Reshaping a nanobody against a Bacteroidota nicotinamidase

The target is a nicotinamidase from Bacteroidota, possibly one domain of it: MKSEKAVPVVVVVDMLYDFIDGTLACLNSESAVKEAVKFINKHDDMVVAYICDHHPSNHSSFTEFGGVWPPHCVQGTRGGSVHDSFYSEILNKNSRPQRGNLFLKGEDPLKEQYSGYEAVNSVNGTLDNYIKMHAADQGDGDVYVCGIATEFCINATVRDLADSGRRVYLISDALAYVEREGHEKILKELSHYKNVTII

The starting binder is a nanobody of 118 residues: QVQLQESGGGLVQAGGSLRLSCAASGTSVSIYIFGWYRQAPGKERELVAGIPLLGYSGYADSVKSRFTISRDNAKNTVYLQMNSLKPEDTAVYYCAAKEPIAEEYGYWGQGTQVTVSS

Here is the predicted structure of the unmutated complex.
């Protein structure tokens, strides 16, 4: 059933333990989690989607297999799990991570998939379709983006969403990053999109 | 535009050390993923070490604990410190860079020869 009123989607990218306190811990990650939860609670009329790296143990992004990263977000590990705050501190239970709003990426061992744009949920629904389902009339749906990391998965996801013609609101206080200089450069580059607003 | 220039290669006896340098221009070394690749005669080019960003580095199993990749932002240079060198480390070593989300390295140096004698 399509809503008659447009409902923006909050896209939470890779707020997973390996990016918070694990093998690829990022700067500002604990604060970014708190700001994301705060934003979701403040806007409990918005729909939430969670994008999660979900790698096989032999993923090509890992140094053992020719990539540049340590093993991270391996299927079935704590490192690939969404931070507990999203389960315990989000007031609207429909906005918590659950089967229908968890979208997995990076499952093909031969492909580096930074963008959540083509991530799929348990019924092979894409993030793109999920956002469209909540858009009213003829729009593709407005999106708010937060998560980890600015230079990588956020960078790729925002570009794909903006390229699709959507209005994208990037919640800067709810971003974690690997390095401050890279984070600032990517934010500047993304702000050059006419349909991307840094908030 | 990004340009990379390697230096520091040469002939060294087994067990010795060399430090390779990759001077970058046209960008900051802090905003690109850097890697060192090597290609031995008759073999395919292989990643030896990567430094995606500050504080993280990865190594091929064959060089782990012997090689260290590092970055000096002030000098805009990436290094490969090679210790306990073995004859099988003989190769042309290439510095490579790519943007964070690019699939492949788009910028390459000309290479520097490392020869390890037994």
């Amino acid at each position: 059933m399509k809503s008659e009123k447009a409902v923006p989607v909050v896209v939470v990218v890779d707020m997973l333990y390996d990016f918070i306190d694990g093998t690829l811990a990022c700067l500002n990650s604990e604060s970014a989690v708190k700001e994301a939860v705060k934003f979701i609670n403040k806007h409990d009329d918005m729909v939430v989607a969670y994008i999660c790296d979900h790698h096989p143990s032999n993923h090509s992004s890992f140094t053992e297999f020719g990539g540049v990263w340590p093993p991270h977000c391996v299927q079935g590990t704590r490192g690939g799990s969404v931070h507990d705050s999203f389960y315990s501190e989000i007031l609207n239970k429909n906005s918590r991570p659950q089967r229908g709003n968890l979208f997995l990426k990076g499952e093909d061992p031969l492909k580096e998939q930074y963008s959540g744009y083509e991530a799929v949920n348990s019924v092979n629904g894409t993030l793109d379709n999920y956002i469209k389902m909540h858009a009213a009339d003829q729009g593709d749906g407005d999106v708010y983006v937060c998560g980890i990391a600015t230079e990588f998965c956020i960078n790729a996801t925002v570009r794909d969403l903006a390229d699709s013609g959507r209005r994208v609101y990037l919640i800067s206080d709810a971003l974690a990053y690997v390095e401050r200089e890279g984070h600032e450069k990517i934010l500047k580059e993304l702000s050059h999109y006419k349909n991307v607003t840094i908030i | 535009q990004v340009q990379l220039q390697e230096s520091g290669g040469g002939l060294v006896q087994a067990g010795g050390s060399l430090r390779l340098s990759c001077a970058a221009s046209g960008t900051s070394v802090s905003i690109y993923i850097f890697g060192w690749y090597r290609q031995a005669p008759g073999k395919e080019r292989e990643l030896v070490a990567g430094i995606p960003l500050l504080g993280y580095s990865g190594y091929a199993d064959s060089v782990k604990s012997r090689f260290t990749i590092s970055r000096d932002n002030a000098k805009n240079t990436v290094y490969l410190q090679m210790n306990s060198l073995k004859p099988e480390d003989t190769a042309v070593y290439y510095c490579a860079a790519k943007e964070p989300i690019a699939e492949e390295y788009g910028y390459w140096g000309q290479g520097t020869q490392v020869t390890v004698s037994s």

Residues are numbered sequentially along each chain, not by an antibody scheme. All structures and binding effects described here are inferred by computation, not observed.

The nanobody sits against several target loops and neighbouring helices. In CDR1, Ser28 and Ser30 hydrogen-bond to target Glu181, Ile31 rests on Glu181 and Lys185, and Ile33 meets Phe152. In CDR2, Pro52 lies against target Val68 and Trp69, and Leu53 against Phe152, Val178 and Glu179. Binder Leu54 makes a backbone hydrogen bond to Glu179, while Tyr56 covers target Leu24 and bonds to the backbone of Ala25. Framework Arg71 forms a salt bridge with target Glu179. In CDR3, Pro100 touches target Glu151 and Phe152, and Ile101 nestles among Tyr114, Phe152, Asn155 and Ala156.

Each round makes a substitution in the template, the best design so far, and is judged against it.

Round 1. With F34N, the binder is predicted to bind the target more tightly. Neither phenylalanine nor the smaller, polar asparagine at this CDR1 position holds a lasting contact with the target. Elsewhere, binder Tyr56 gains packing on target Thr23, and binder Leu53 leaves Phe152. The benefit is probably indirect, perhaps through how the loops settle. F34N enters the template.

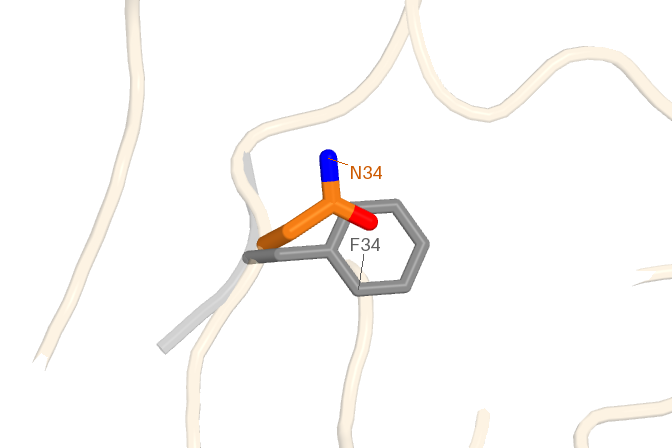
F34N, with the old side chain gray and the new one orange; target residues, blue in these close-ups, are too distant to appear here. These views use one predicted model apiece and draw its polar contacts as dashes; only those that persist from model to model count as bonds in the text.

Round 2. The I101M mutant shows greatly diminished predicted binding. Isoleucine at this CDR3 position fits against target Tyr114, Phe152, Asn155 and Ala156, whereas methionine yields no reliable placement of the binder. Both are hydrophobic, which suggests that the site depends on side-chain shape. The template keeps Ile101.

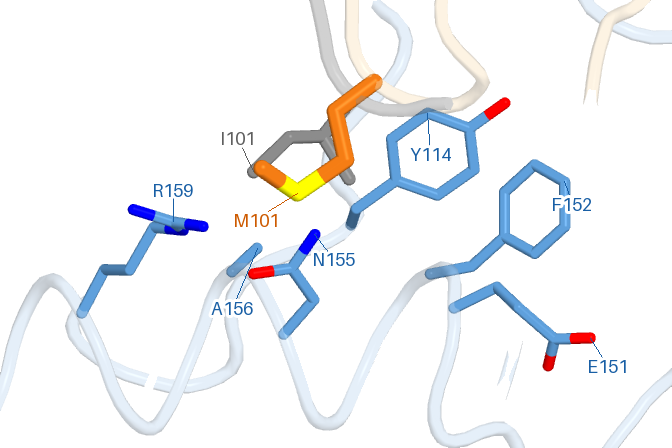
I101M beside target Tyr114, Phe152, Asn155 and Ala156.

Round 3. Introducing G58F leaves the predicted affinity about where it was. Gly58 of CDR2 only grazes target Thr63, Gly67 and Val68; phenylalanine presses on Val68, and the binder shifts. Binder Leu53 regains Phe152 and Leu54 reaches Leu24 and Val178, but the binder's Ser30–Glu181, Ile33–Phe152 and Pro52–Trp69 contacts disappear. Gains and losses seem to cancel, and Gly58 stays.

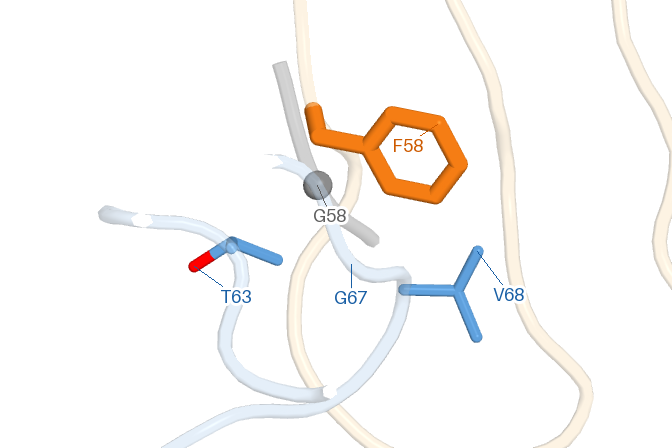
G58F beside target Thr63, Gly67 and Val68.

Round 4. P100I is expected to make the binder stick far less tightly. Pro100 lies against target Glu151 and Phe152, and with isoleucine no dependable complex emerges. Proline's ring restricts the backbone, so it may both supply packing and hold CDR3 in a shape that presents Ile101. Pro100 is retained.

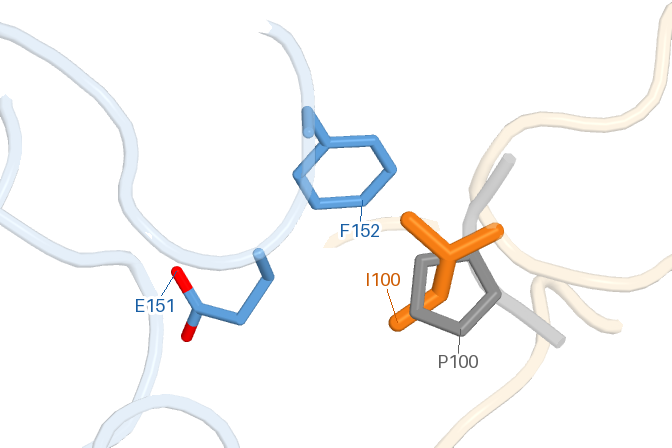
P100I beside target Glu151 and Phe152.

Round 5. With S57A, the binder is predicted to bind much like the template. Serine and alanine at this CDR2 position both merely brush target Thr63, so the hydroxyl appears to add little. The salt bridge from binder Arg71 to target Glu179 is lost at no evident cost. The template is unchanged.

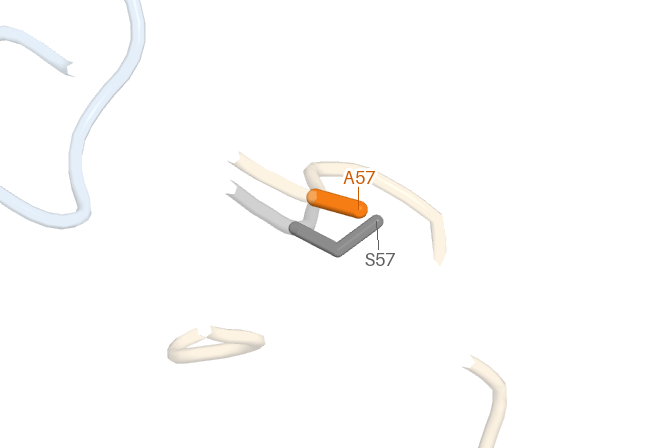
S57A, with no target residue near enough to be drawn.

Round 6. In the I101T mutant, computed binding is sharply diminished. Isoleucine's packing on target Tyr114, Phe152, Asn155 and Ala156 gives way to an uncertain pose. Threonine branches at the beta carbon as isoleucine does, but is shorter and polar, so branching alone seems insufficient. Ile101 stays.

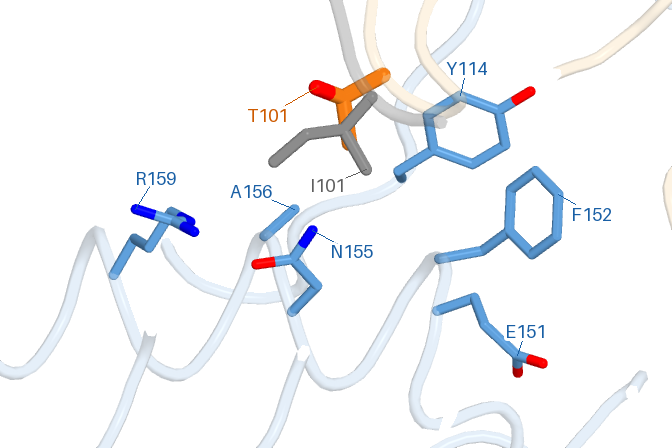
I101T beside target Tyr114, Phe152, Asn155 and Ala156.

Round 7. Introducing L53P raises the predicted affinity. In the template, this CDR2 leucine contacts target Leu24, Trp69 and Val178. Proline keeps Val178 and meets Phe152, while neighbouring binder Leu54 takes up Leu24 and Val178. The ring may fix the loop in a shape that suits this hydrophobic surface. The gain comes despite losing the binder's Ser30 hydrogen bond to Glu181 and Arg71 salt bridge to Glu179. L53P is carried forward.

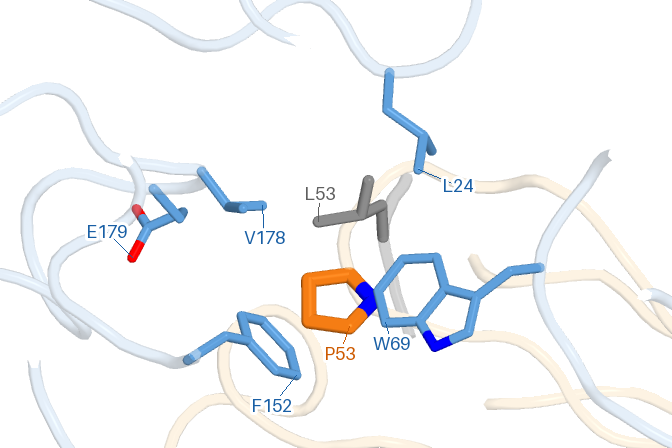
L53P beside target Leu24, Trp69, Phe152 and Val178.

Round 8. L54F should, by prediction, leave the binder sticking about as before. Leu54 of CDR2 lies on target Leu24 and Val178, and phenylalanine extends that packing to Cys26 and Trp69. The patch appears to have room for an aromatic ring, but wider contact brings no clear advantage. The substitution is set aside.

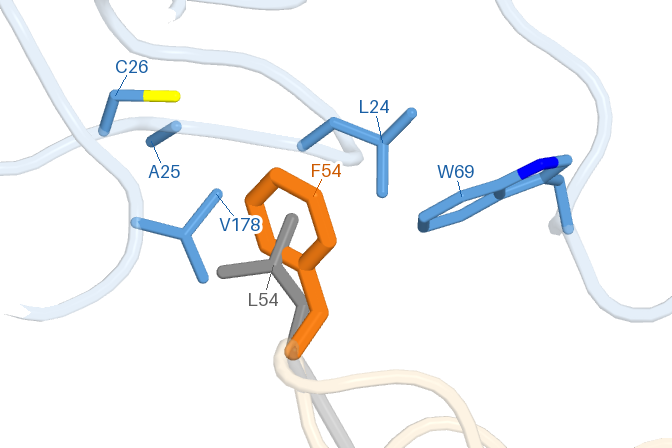
L54F beside target Leu24, Cys26, Trp69 and Val178.

Round 9. With P52N, the binder is predicted to hold the target more tightly. Asparagine preserves this CDR2 proline's packing on target Val68 and Trp69 and adds a hydrogen bond to the Val68 backbone. Proline has no group that can make such a bond, so a compact polar side chain that keeps the packing plausibly explains the gain. P52N joins the template.

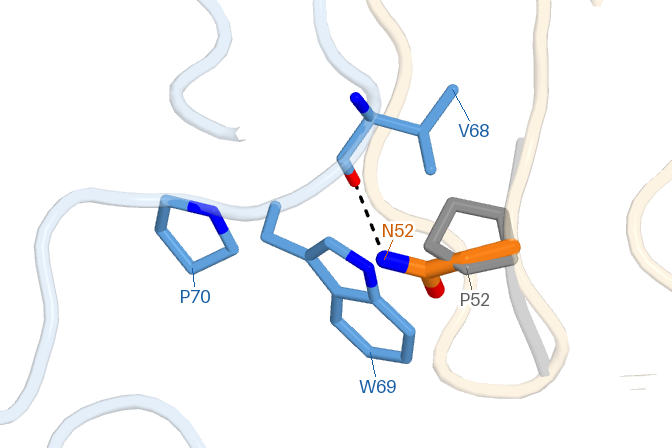
P52N beside target Val68, Trp69 and Pro70.

Round 10. The E104D mutant has its predicted binding essentially preserved. The substitution shortens a CDR3 side chain while keeping its negative charge. Neither version engages the target consistently, which fits the neutral result. Glu104 remains.

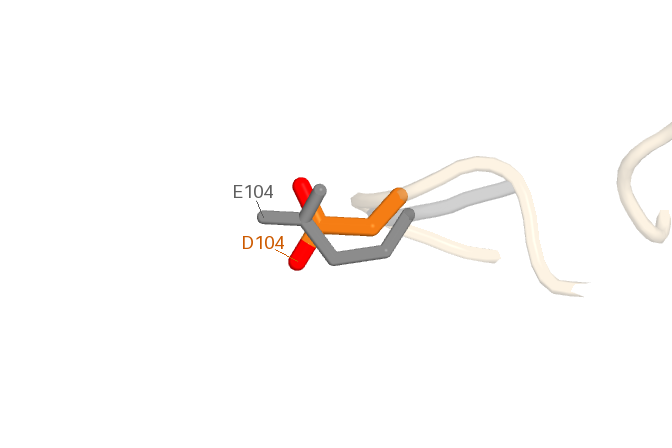
E104D, with no target residue near enough to be drawn.

Round 11. Introducing G58L keeps the computed affinity roughly level. Glycine skims target Thr63 and Gly67, whereas leucine settles against Thr63 and Val68. As with phenylalanine, hydrophobic bulk is accommodated here without reward, suggesting a peripheral position. Gly58 is kept.

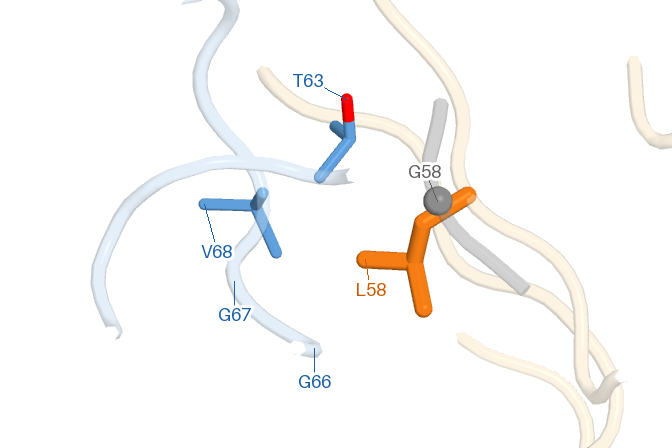
G58L beside target Thr63, Gly67 and Val68.

Round 12. I101L is predicted to make the binder stick much less tightly. Leucine still meets target Tyr114, Phe152, Asn155 and Ala156, although binder Ser28 loses its hydrogen bond to Glu181. These contacts hardly explain so large a drop. Leucine is an isomer of isoleucine with its branch one carbon farther out, so the exact fit may matter more than which residues are touched. Ile101 stays.

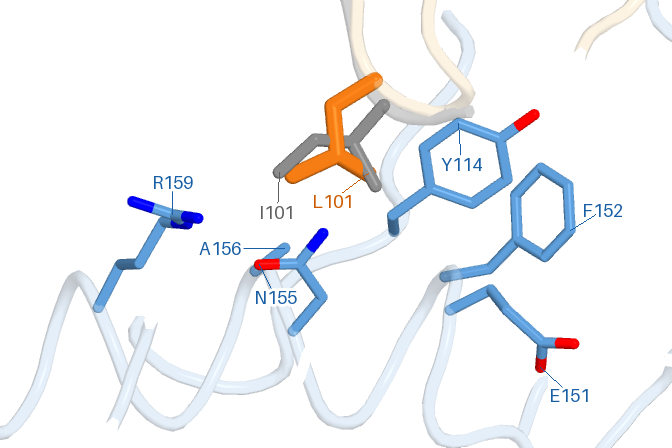
I101L beside target Tyr114, Phe152, Asn155 and Ala156.

Round 13. With S28N, the binder is expected to bind about as well as the template. Asparagine maintains this CDR1 serine's hydrogen bond to target Glu181 and also packs against that residue. Either small hydrogen-bond donor seems adequate for the carboxylate. Ser28 is retained.

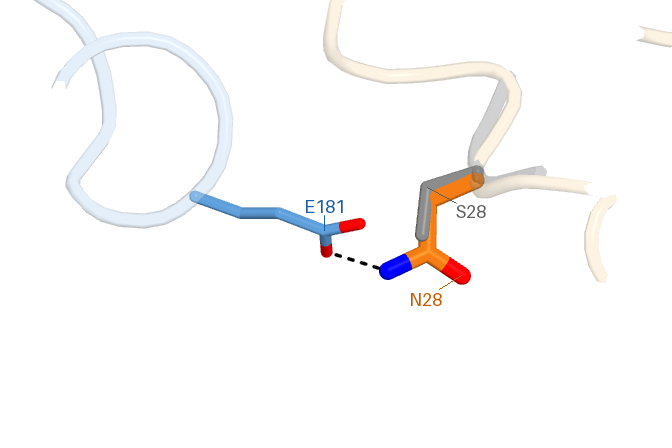
S28N beside target Glu181.

Round 14. Modelled binding of the I101W mutant is severely diminished. Isoleucine's seat among target Tyr114, Phe152, Asn155 and Ala156 is replaced by no trustworthy pose, and the indole ring is probably too large. Together with methionine, threonine and leucine, this points to a site closely matched to isoleucine in both size and shape. The template is unchanged.

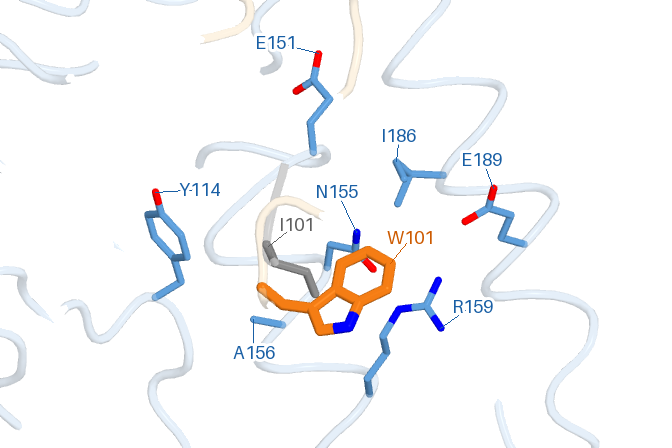
I101W beside target Tyr114, Asn155, Ala156 and Arg159.

Round 15. Introducing N52W lowers the predicted affinity substantially. Tryptophan still lies against target Val68 and Trp69, but the hydrogen bond to the Val68 backbone is gone, and binder Glu99 comes near the like-charged target Glu189. Proline also lacked that bond, so the bulk of tryptophan may add to the penalty. Asn52 stays.

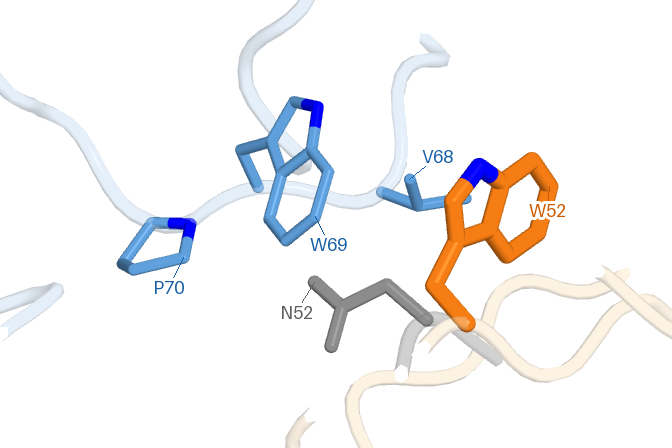
N52W beside target Val68, Trp69 and Pro70.

Round 16. P53I is computed to make the binder stick far less tightly. In the current template Pro53 rests on target Phe152; isoleucine keeps that contact and adds Val178, so lost packing does not explain the drop. Proline has outperformed both leucine and isoleucine here, which suggests that its backbone constraint is what counts. Pro53 is retained.

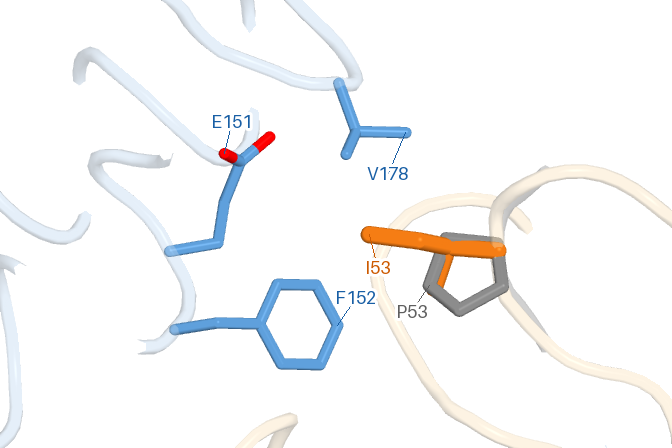
P53I beside target Glu151, Phe152 and Val178.

Round 17. With L54M, the binder is predicted to bind more tightly. Methionine keeps leucine's contacts with target Leu24 and Val178 and reaches Cys26. Phenylalanine also reached Cys26 without benefit, so the advantage may lie in how a flexible, unbranched chain adapts to the patch. The gain comes even though binder Glu99 approaches target Glu189, a potentially repulsive pairing. L54M enters the template.

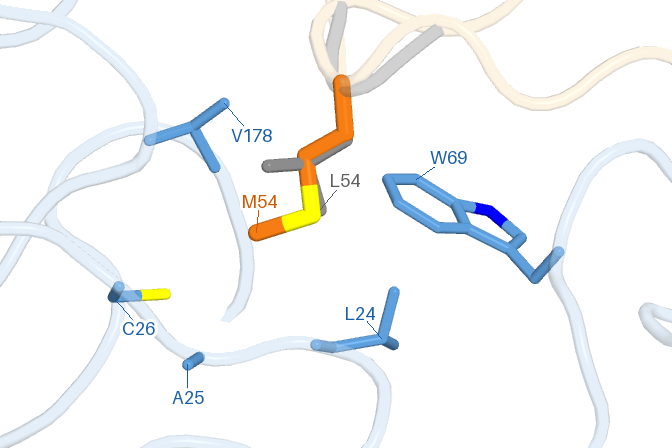
L54M beside target Leu24, Cys26, Trp69 and Val178.

The best design combines F34N, P52N, L53P and L54M. It is predicted to bind far better than the starting nanobody, and its interface is modelled with confidence.

Its sequence is: QVQLQESGGGLVQAGGSLRLSCAASGTSVSIYINGWYRQAPGKERELVAGINPMGYSGYADSVKSRFTISRDNAKNTVYLQMNSLKPEDTAVYYCAAKEPIAEEYGYWGQGTQVTVSS

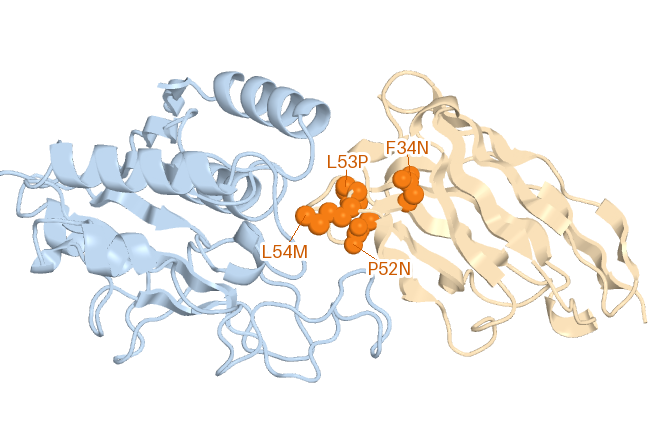
The final complex, with the target pale blue, the binder pale orange and the side chains that differ from the start as orange spheres.

Against this target, the predictions favor an interface carried by closely fitted side chains in CDR3 and CDR2. In CDR3 they favor Pro100 against target Glu151 and Phe152, and specifically Ile101 among Tyr114, Phe152, Asn155 and Ala156. In CDR2 they favor a compact hydrogen-bonding Asn52 at the target's Val68 backbone, a rigid Pro53 on Phe152, and a flexible, hydrophobic Met54 across Leu24, Cys26 and Val178. Asparagine is preferred to phenylalanine at binder position 34, apparently for indirect reasons.

Supporting contacts come from a small donor at binder position 28 facing target Glu181, from Ile31 on the helix bearing Glu181, Gly182 and Lys185, and from Tyr56, which bonds to the target's Thr23 backbone and covers Leu24 and Pro70. Binder Glu99 forms a salt bridge with Lys185 but also lies near Glu189, and its net value is untested.

The substitutions tried at binder positions 57, 58 and 104 make little predicted difference. The predictions argue against replacing Pro100 or Ile101, even conservatively in the case of Ile101, against a bulky aromatic at 52, and against exchanging Pro53 for a branched aliphatic residue. Throughout, they favor a good fit over simply touching more of the target.